# Mutations at the interface of a nanobody and an addiction module antidote protein

The target was an addiction module antidote protein from Pseudomonadota.

Target sequence: MSESGSSHDSLSPVDLKLLQKAFATGDQAVIVDALGVVARAKGMTAVAQATGVTRKALYIALGEGGNPRFSTLLAVADALGFRLQVAEKK

Starting nanobody (VHH), numbered sequentially along the chain: QVQLVESGGGLVQAGGSLRLSCAASGSISRLDVMGWYRQAPGKQRELVAVITRYGLTVYADSVEGRSTISSDNAKNTVYLQLSSLKPEDTAVYYCNAIEGGRDGPSWDKTYWGQGTQVTVSS

The two are predicted to dock like this:
């Protein structure tokens, strides 16, 4: 969560840490919640514009109980400034 | 509508500890995320710590290892425990919360407290 007041901020170190922790859980609800937290901090209108998804659809996808299409997840990752990578599960 | 009230600030010697509290007027379980920010004189407000509705916590590098954020849903209160305080930690500390909305002009429903002063003497 960021309150920098800038609509063009890159992914902050804290937001990156939050996303990393969330994805490490493997829990969809936790991951979707974290994406929503970071997206709201960046501004949902800006994220919607960058992803090409309507603001309403984005709120639904990243809200409580959200189940975004994988294409939406990838678009959101790009808009928020991070990329998904594969790591070996140990 | 949620109101946030901070407490627990004060004057403390370097190396000391403080616990800041943020009491919410409603259930904190309805909030997507709560957190603490601080603003020192002449500086921009900076994030200190956040806690999500699922209990994930993250900290700014400047306080990592010296702070703990926690919540008590029964008391509708979020805490920030600060330890090993330094003069550089002197700031007004603000509680912040974000409540998710589905749509509308307030889909960034952000709540701020009034702030509590923390002063660390050398």
């Amino acid at each position: 969560m960021s309150e920098s007041g800038s609509s063009h901020d890159s992914l902050s170190p804290v937001d990156l840490k939050l996303l990393q922790k969330a994805f490490a859980t493997g829990d969809q609800a936790v991951i979707v919640d974290a994406l929503g937290v970071v997206a709201r901090a960046k501004g949902m209108t800006a994220v919607a514009q960058a992803t090409g998804v309507t603001r309403k659809a984005l709120y639904i996808a990243l809200g409580e109980g959200g189940n975004p299409r994988f294409s939406t997840l990838l678009a959101v990752a790009d808009a928020l400034g991070f990329r998904l990578q594969v790591a070996e599960k140990k | 509508q949620v109101q946030l009230v901070e407490s627990g600030g004060g004057l403390v010697q370097a190396g000391g500890s403080l616990r800041l509290s943020c009491a919410a007027s409603g259930s904190i379980s309805r909030l997507d995320v709560m957190g603490w920010y601080r603003q020192a004189p002449g500086k921009q407000r900076e994030l200190v710590a956040v806690i999500t509705r699922y209990g994930l916590t993250v900290y700014a590098d400047s306080v990592e290892g010296r702070s703990t954020i926690s919540s008590d849903n029964a008391k509708n209160t979020v805490y920030l425990q600060l330890s090993s305080l330094k003069p550089e930690d002197t700031a007004v500390y603000y509680c912040n919360a974000i409540e998710g909305g589905r749509d509308g002009p307030s889909w960034d429903k952000t709540y701020w407290g009034q702030g509590t002063q923390v002063t660390v003497s050398s």

All structures and binding changes described here were computed predictions, not measurements.

## CDR2 and CDR3 at the target's nonpolar surfaces

The first mutant combined L56→S in CDR2 with I98→T and G101→R in CDR3. L56 had nestled among target L18, K21, A22 and V30, I98 had rested on target M1, and G101 had grazed target Y59. The combination was predicted to be strongly deleterious, and the starting design remained the running best. The mutant could not be placed reliably on the target. A small, polar serine would probably cover the nonpolar patch poorly, although any of the mutations could have contributed.

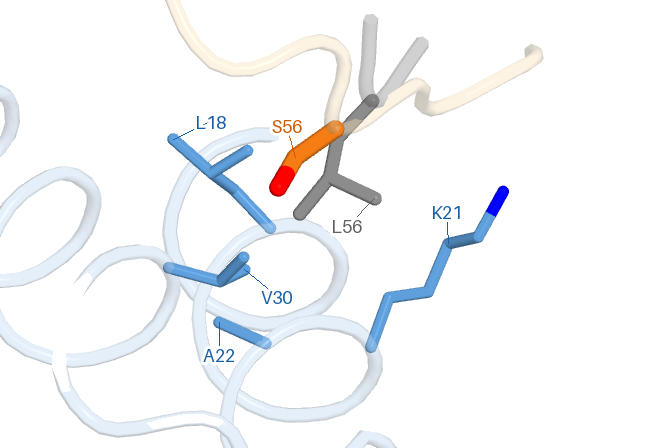
L56→S is shown with the old side chain in gray, the new one in orange, and target L18, K21, A22 and V30 in blue. Throughout, dashed lines are the polar contacts of just the one model drawn; some don't hold up in repeat predictions, and the text doesn't count them.

L56→M was next tested with V50→D, at a residue that had contacted target M1, and G104→D, at one with no lasting contact. This mutant was expected to reduce affinity sharply and was discarded. Its binding geometry was uncertain. Methionine preserves the nonpolar character of leucine, so the cost of burying a charge at position 50 was a plausible, unproven cause.

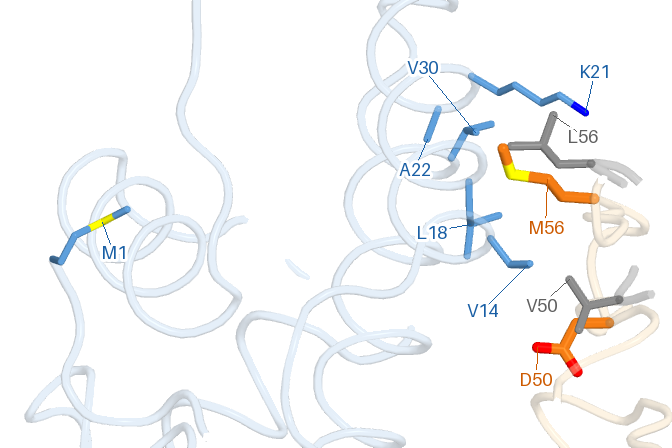
L56→M and V50→D are shown with target M1, V14, L18, K21, A22 and V30.

M34→W altered a CDR1 residue without a stable target partner, while W107→I replaced a CDR3 ring that had lain against target M44 and Y59. The pair was predicted to be neutral and was not retained. Neither new side chain engaged the target consistently, although binder L47 gained contact with target E3. The tryptophan at 107 therefore appeared dispensable.

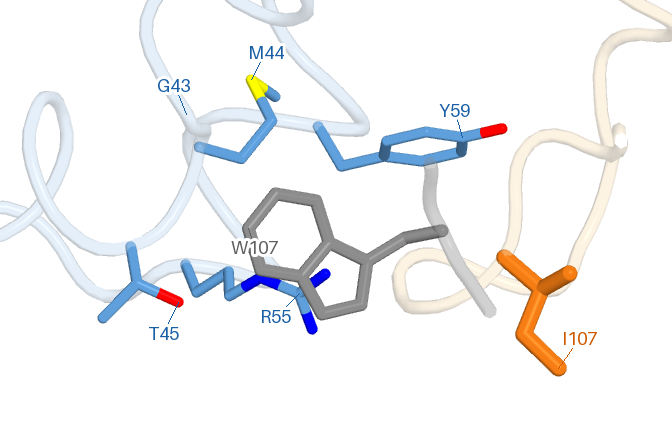
W107→I is shown with target M44, T45, R55 and Y59.

V58→Y was paired with D108→Y. V58 had sat against target V14, K17 and L18, whereas D108 had only brushed target R40 and Y59. A large reduction in affinity was predicted, leaving the starting design in place. No dependable arrangement of the complex emerged. Tyrosine may have been too bulky for the space beside the target helix at position 58, but its effect was not separated from the change at 108.

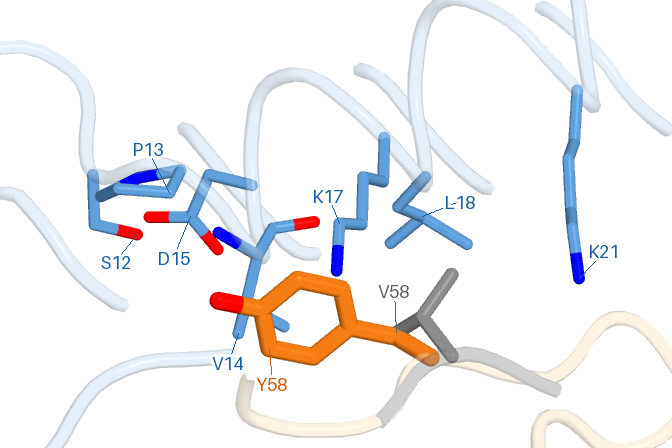
V58→Y is overlaid on the earlier design's pose, near target V14, K17, L18 and K21.

Within CDR3, P105→F changed a residue with no persistent contact, and W107→E removed the ring from target M44 and Y59. The mutant was predicted to be beneficial and became the running best. F105 lightly touched target R55 and K56, E107 just reached R55, and the backbone of binder G104 gained a hydrogen bond to R55. An acidic side chain suits this basic region, and removing proline may have let the loop settle differently, but neither mutation could be credited alone.

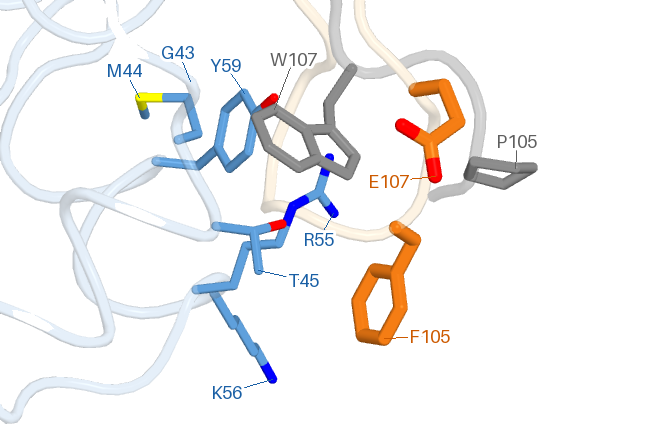
W107→E and P105→F are shown with target M44, T45, R55, K56 and Y59.

## CDR2 between target L18 and D33

On the new background, T52→M was combined with D103→H. T52 had leaned on target L18, and D103 had made marginal contact with target K56 and Y59. These mutations were predicted to be highly deleterious and were dropped. The modelled complex was too uncertain to assign contacts. One possibility was that the longer methionine did not fit where threonine had.

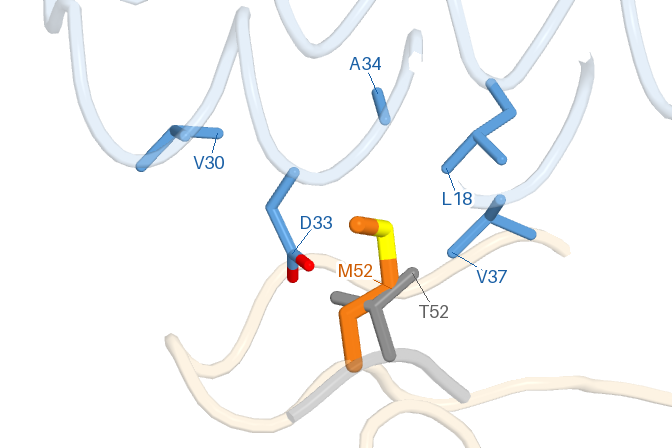
T52→M is shown with target L18, V30, D33, A34 and V37.

T52→N and L56→V changed the threonine beside target L18 and the leucine spanning target L18, K21, A22 and V30. Affinity was expected to fall, so the running best was unchanged. N52 only skimmed target L18 and D33, while V56 kept L18 and K21 but no longer covered A22 or V30. Elsewhere, binder R30 gained a salt bridge to target E64, and binder E64 lost its bridge to target K17. Poorer nonpolar coverage by a more polar residue at 52 and a shorter one at 56 was a likely cause.

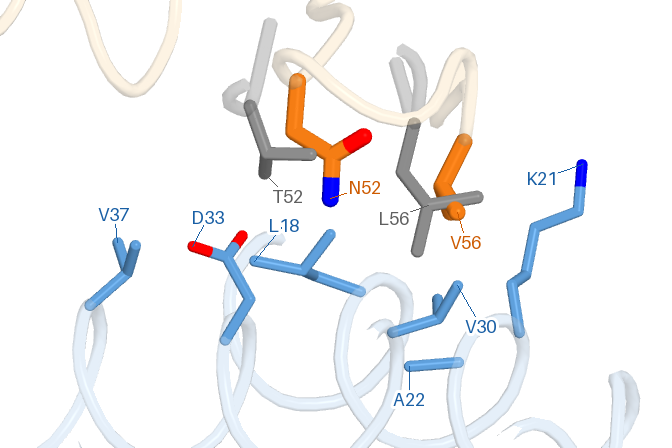
L56→V and T52→N are shown with target L18, K21, A22, V30 and D33.

Another mutant carried T52→K, again beside target L18, and Y54→T, which removed a ring lying across target A29, V30 and D33. It was predicted to be strongly deleterious and was set aside. No trustworthy binding mode was obtained. A long, charged lysine in a largely nonpolar site and the loss of aromatic surface were both possible explanations.

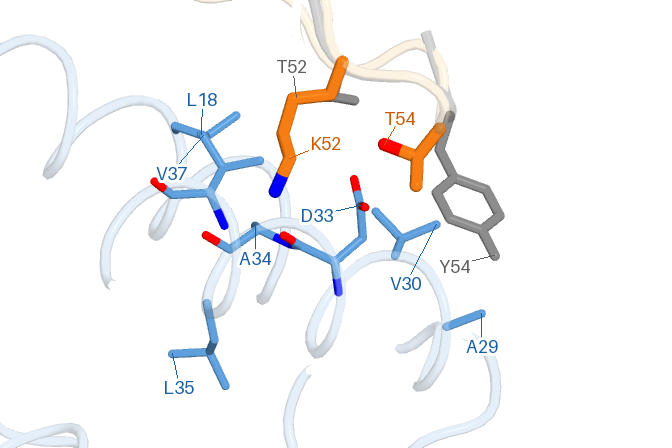
T52→K and Y54→T are overlaid on the earlier design's pose, near target L18, A29, V30, D33 and V37.

Y54→N replaced the same ring, together with G101→F at the glycine that grazed target Y59. The prediction was a steep loss of affinity, and neither mutation was kept. N54 touched and hydrogen-bonded to target D33 but gave up A29 and V30, while F101 remained at the fringe of target Y59. Polar contacts also shifted, including loss of the salt bridge from binder R53 to target D33. The result suggested that a hydrogen bond could not replace the ring's broad contact with the helix.

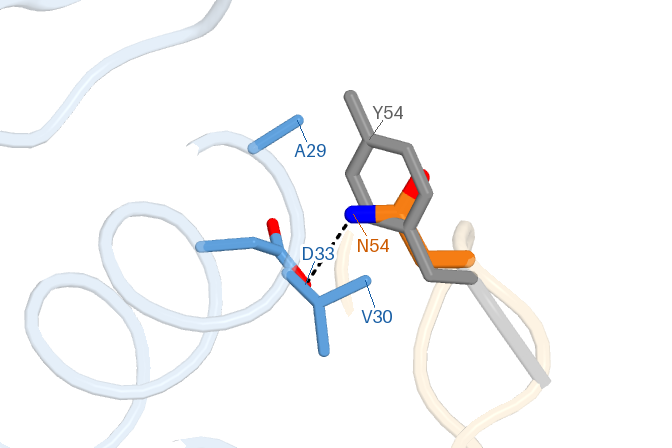
Y54→N is shown with target A29, V30 and D33.

## The CDR loops along the target helices

D32→Q in CDR1 was tested with V58→S in CDR2. D32 had formed a salt bridge with target R40, and V58 had contacted target V14, K17 and L18. The pair was expected to enhance affinity and was carried into the running best. S58 stayed against target V14 and L18 and hydrogen-bonded to the V14 backbone, while Q32 only brushed target V37. Binder M34 gained contact with target V37, V50 with target L18, and T52 a hydrogen bond to target D33, although V33 and L56 lost target V37 and V30, respectively. The small hydroxyl side chain may have let CDR2 seat more closely. Removing an acid that had lain near target D33 in the starting design may also have helped.

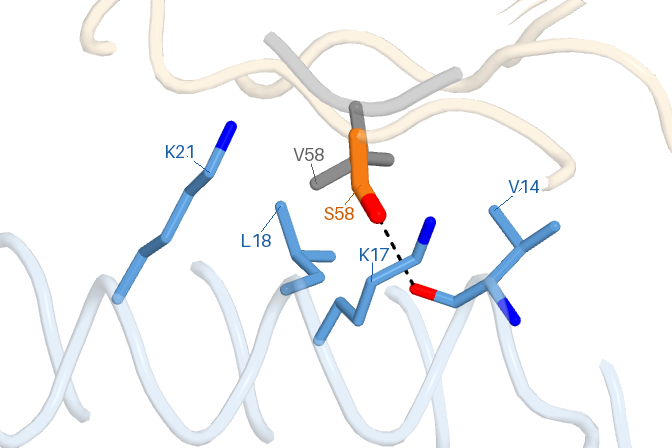
V58→S is shown with target V14, K17, L18 and K21.

R53→Y, S58→E and E107→K were then introduced together. R53 had made a salt bridge and a backbone hydrogen bond to target D33, while lying near the like charge of target R40. S58 had bonded to the target V14 backbone, and E107 by now had a hydrogen bond to target T45 and a salt bridge to target R55. The mutant was predicted to be deleterious and was not adopted. E58 contacted target K17 and L18 and paired with K21, but lost the V14 bond. Y53 and K107 scarcely reached target D33 and R55, respectively, and binder T52 and Y54 lost their hydrogen bonds to D33. Disruption of these CDR2 bonds probably outweighed the new polar contacts, including those from binder R30 and Q32.

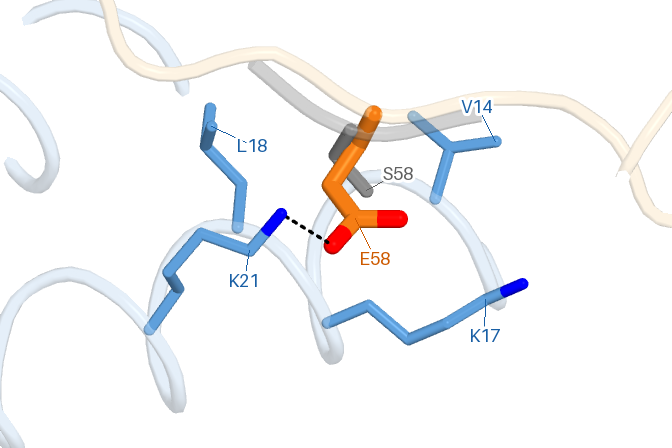
S58→E is shown with target V14, K17, L18 and K21.

E107→K, at the partner of target T45 and R55, was also combined with Y54→F, at the ring covering target A29, V30 and D33. Predicted affinity was essentially unchanged, and the running best stood. F54 reproduced the tyrosine's contacts, including its backbone hydrogen bond to target D33, whereas K107 made only glancing contacts. The tyrosine hydroxyl thus seemed unnecessary. Tolerance of the charge reversal also pointed to position 53 or 58 as the source of the preceding loss.

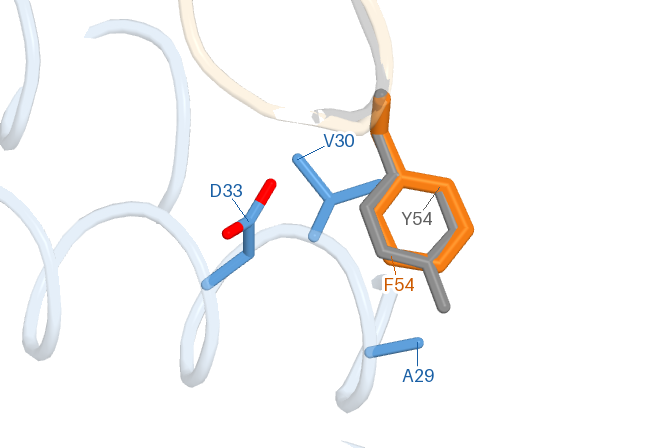
Y54→F is shown with target A29, V30 and D33.

The next mutant carried binder Y59→E, G100→D and R102→I. Binder Y59 had hydrogen-bonded through its backbone to target K17, G100 had lightly touched target R40, and R102 had lacked a regular partner. This set was predicted to be beneficial and became the running best. E59 preserved the backbone bond, and I102 remained unengaged. D100 formed a salt bridge with target R40 and lay against both R40 and target Y59, while binder D108 gave up its own bridge to R40 and gained contact with target M44. The aspartate offered the most direct explanation, although all three mutations also made the binder more negative opposite a surface rich in lysine and arginine.

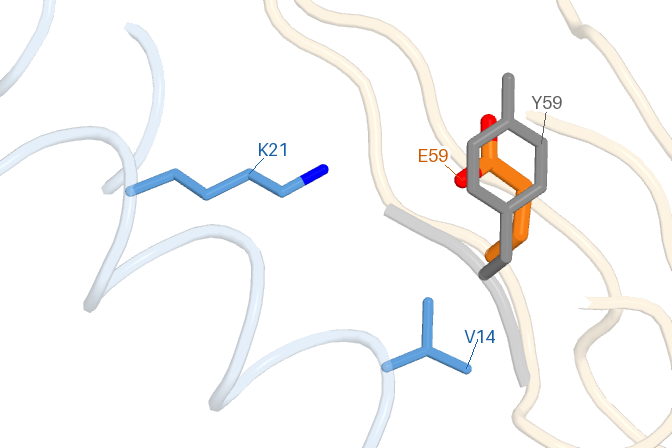
Binder Y59→E is shown with target V14 and K21.

Y54→H, E59→Q and D103→N altered the ring on target A29, V30 and D33, the backbone partner of target K17, and a residue resting on target K56. Their combined effect was predicted to be neutral, and they were not kept. H54 preserved the ring's contacts and added a hydrogen bond to target D33. Q59 kept the backbone bond, N103 drew back from target K56, and binder D108 lost target M44. Together with the earlier substitutions, this suggested that position 54 needed a flat ring more than a particular polar group.

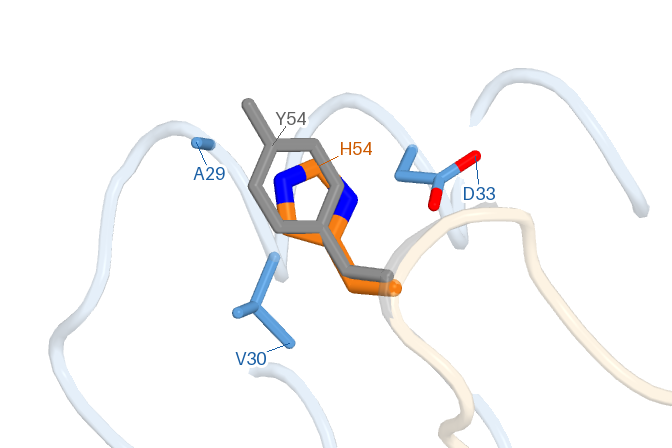
Y54→H is shown with target A29, V30 and D33.

## CDR3 at target R40, R55 and Y59

G104→T changed a residue that no longer had a stable contact, and E107→G removed the side chain bonded to target T45 and R55. Affinity was expected to stay about level, so the running best was retained. T104 made a backbone hydrogen bond to target R55, while G107 only skirted target R55 and Y59. Binder S106 lost its bond to R55, but I102 gained contact with target Y59 and D108 regained a salt bridge to target R40. This part of the loop appeared able to exchange one set of contacts for another.

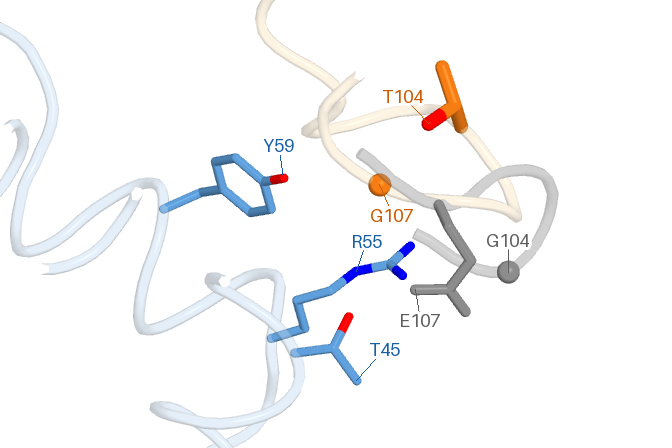
E107→G and G104→T are shown with target T45, R55 and Y59.

I98→V shortened a side chain lying against target R40, and D100→P replaced the aspartate that paired with R40 and touched target Y59. The mutant was expected to reduce affinity and was rejected. V98 hardly reached R40, and P100 stayed against it without the salt bridge or the Y59 contact. Binder T52 and Y54 also lost their hydrogen bonds to target D33. A looser hold around target R40 was a likely cause, apparently not offset by new salt bridges from binder D108 and R53.

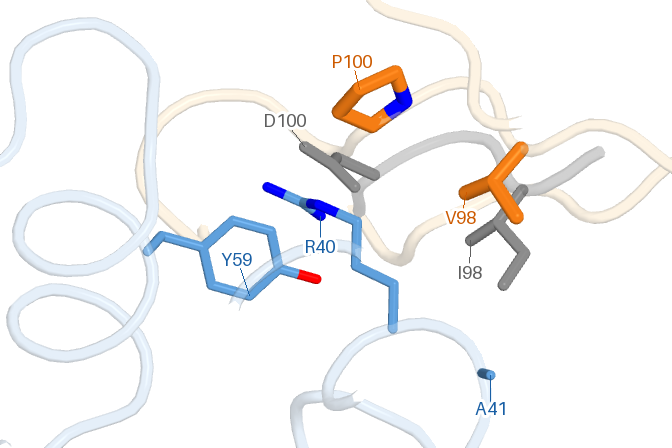
D100→P and I98→V are shown with target R40, A41 and Y59.

I51→L, at a CDR2 residue that grazed target V37, was paired with D100→E, which lengthened the acid contacting target R40 and Y59. The pair was predicted to be deleterious and was not carried forward. E100 still touched R40 but lost the salt bridge and the Y59 contact, and L51 had no consistent partner. Other contacts shifted too, with binder T52 losing its hydrogen bond to target D33. Side-chain length therefore seemed to matter alongside charge at position 100, although I51→L may have shared responsibility.

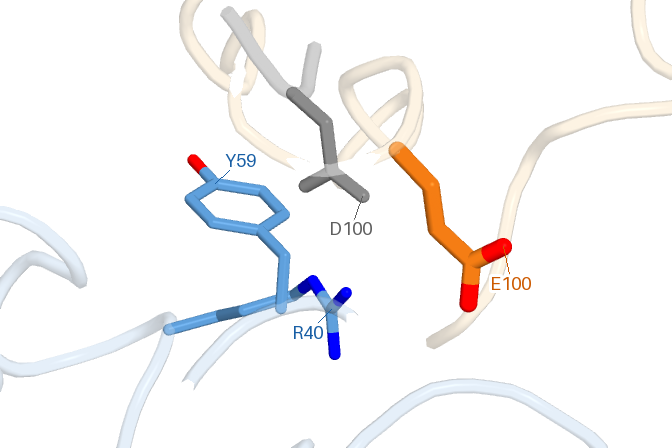
D100→E is shown with target R40 and Y59.

## The whole interface

The best design overall carried D32→Q, V58→S, Y59→E, G100→D, R102→I, P105→F and W107→E. It was predicted to be a large improvement on the starting nanobody, and its interface was modelled with confidence.

Final sequence: QVQLVESGGGLVQAGGSLRLSCAASGSISRLQVMGWYRQAPGKQRELVAVITRYGLTSEADSVEGRSTISSDNAKNTVYLQLSSLKPEDTAVYYCNAIEDGIDGFSEDKTYWGQGTQVTVSS

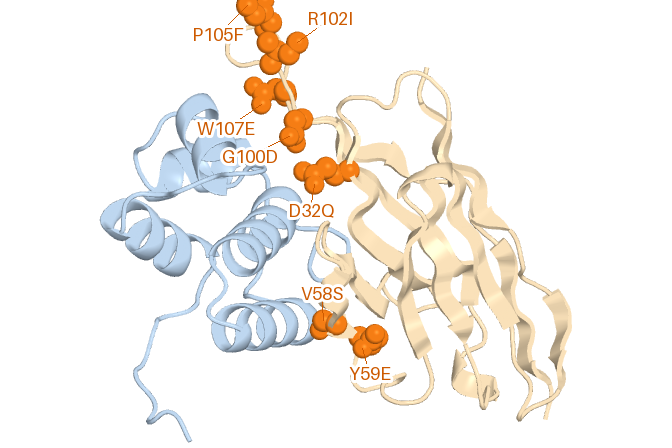
The final complex is shown with the target in pale blue, the binder in pale orange, and side chains that differ from the start as orange spheres.

The predictions favored a binder whose CDR2 fitted closely against the target helices bearing V14, L18, V30 and D33. This meant a nonpolar valine at 50, a compact threonine at 52, an aromatic ring at 54 (Y, F or H), leucine at 56 and a small residue at 58, where serine could bond to the target backbone. Around this core, the CDR2 backbone hydrogen-bonded to target K17, K21 and D33, and binder framework residues D61 and E64 paired with target K17. In CDR3, the preferred arrangement placed isoleucine at 98 and aspartate at 100 against target R40, while position 107 accepted very different side chains.

Because mutations were made in groups, these preferences remained inferences. The predictions disfavored mutants that put a charge at 50, replaced the threonine at 52, removed the ring at 54, shortened the side chain at 56, enlarged the one at 58, or exchanged the aspartate at 100 for proline or glutamate.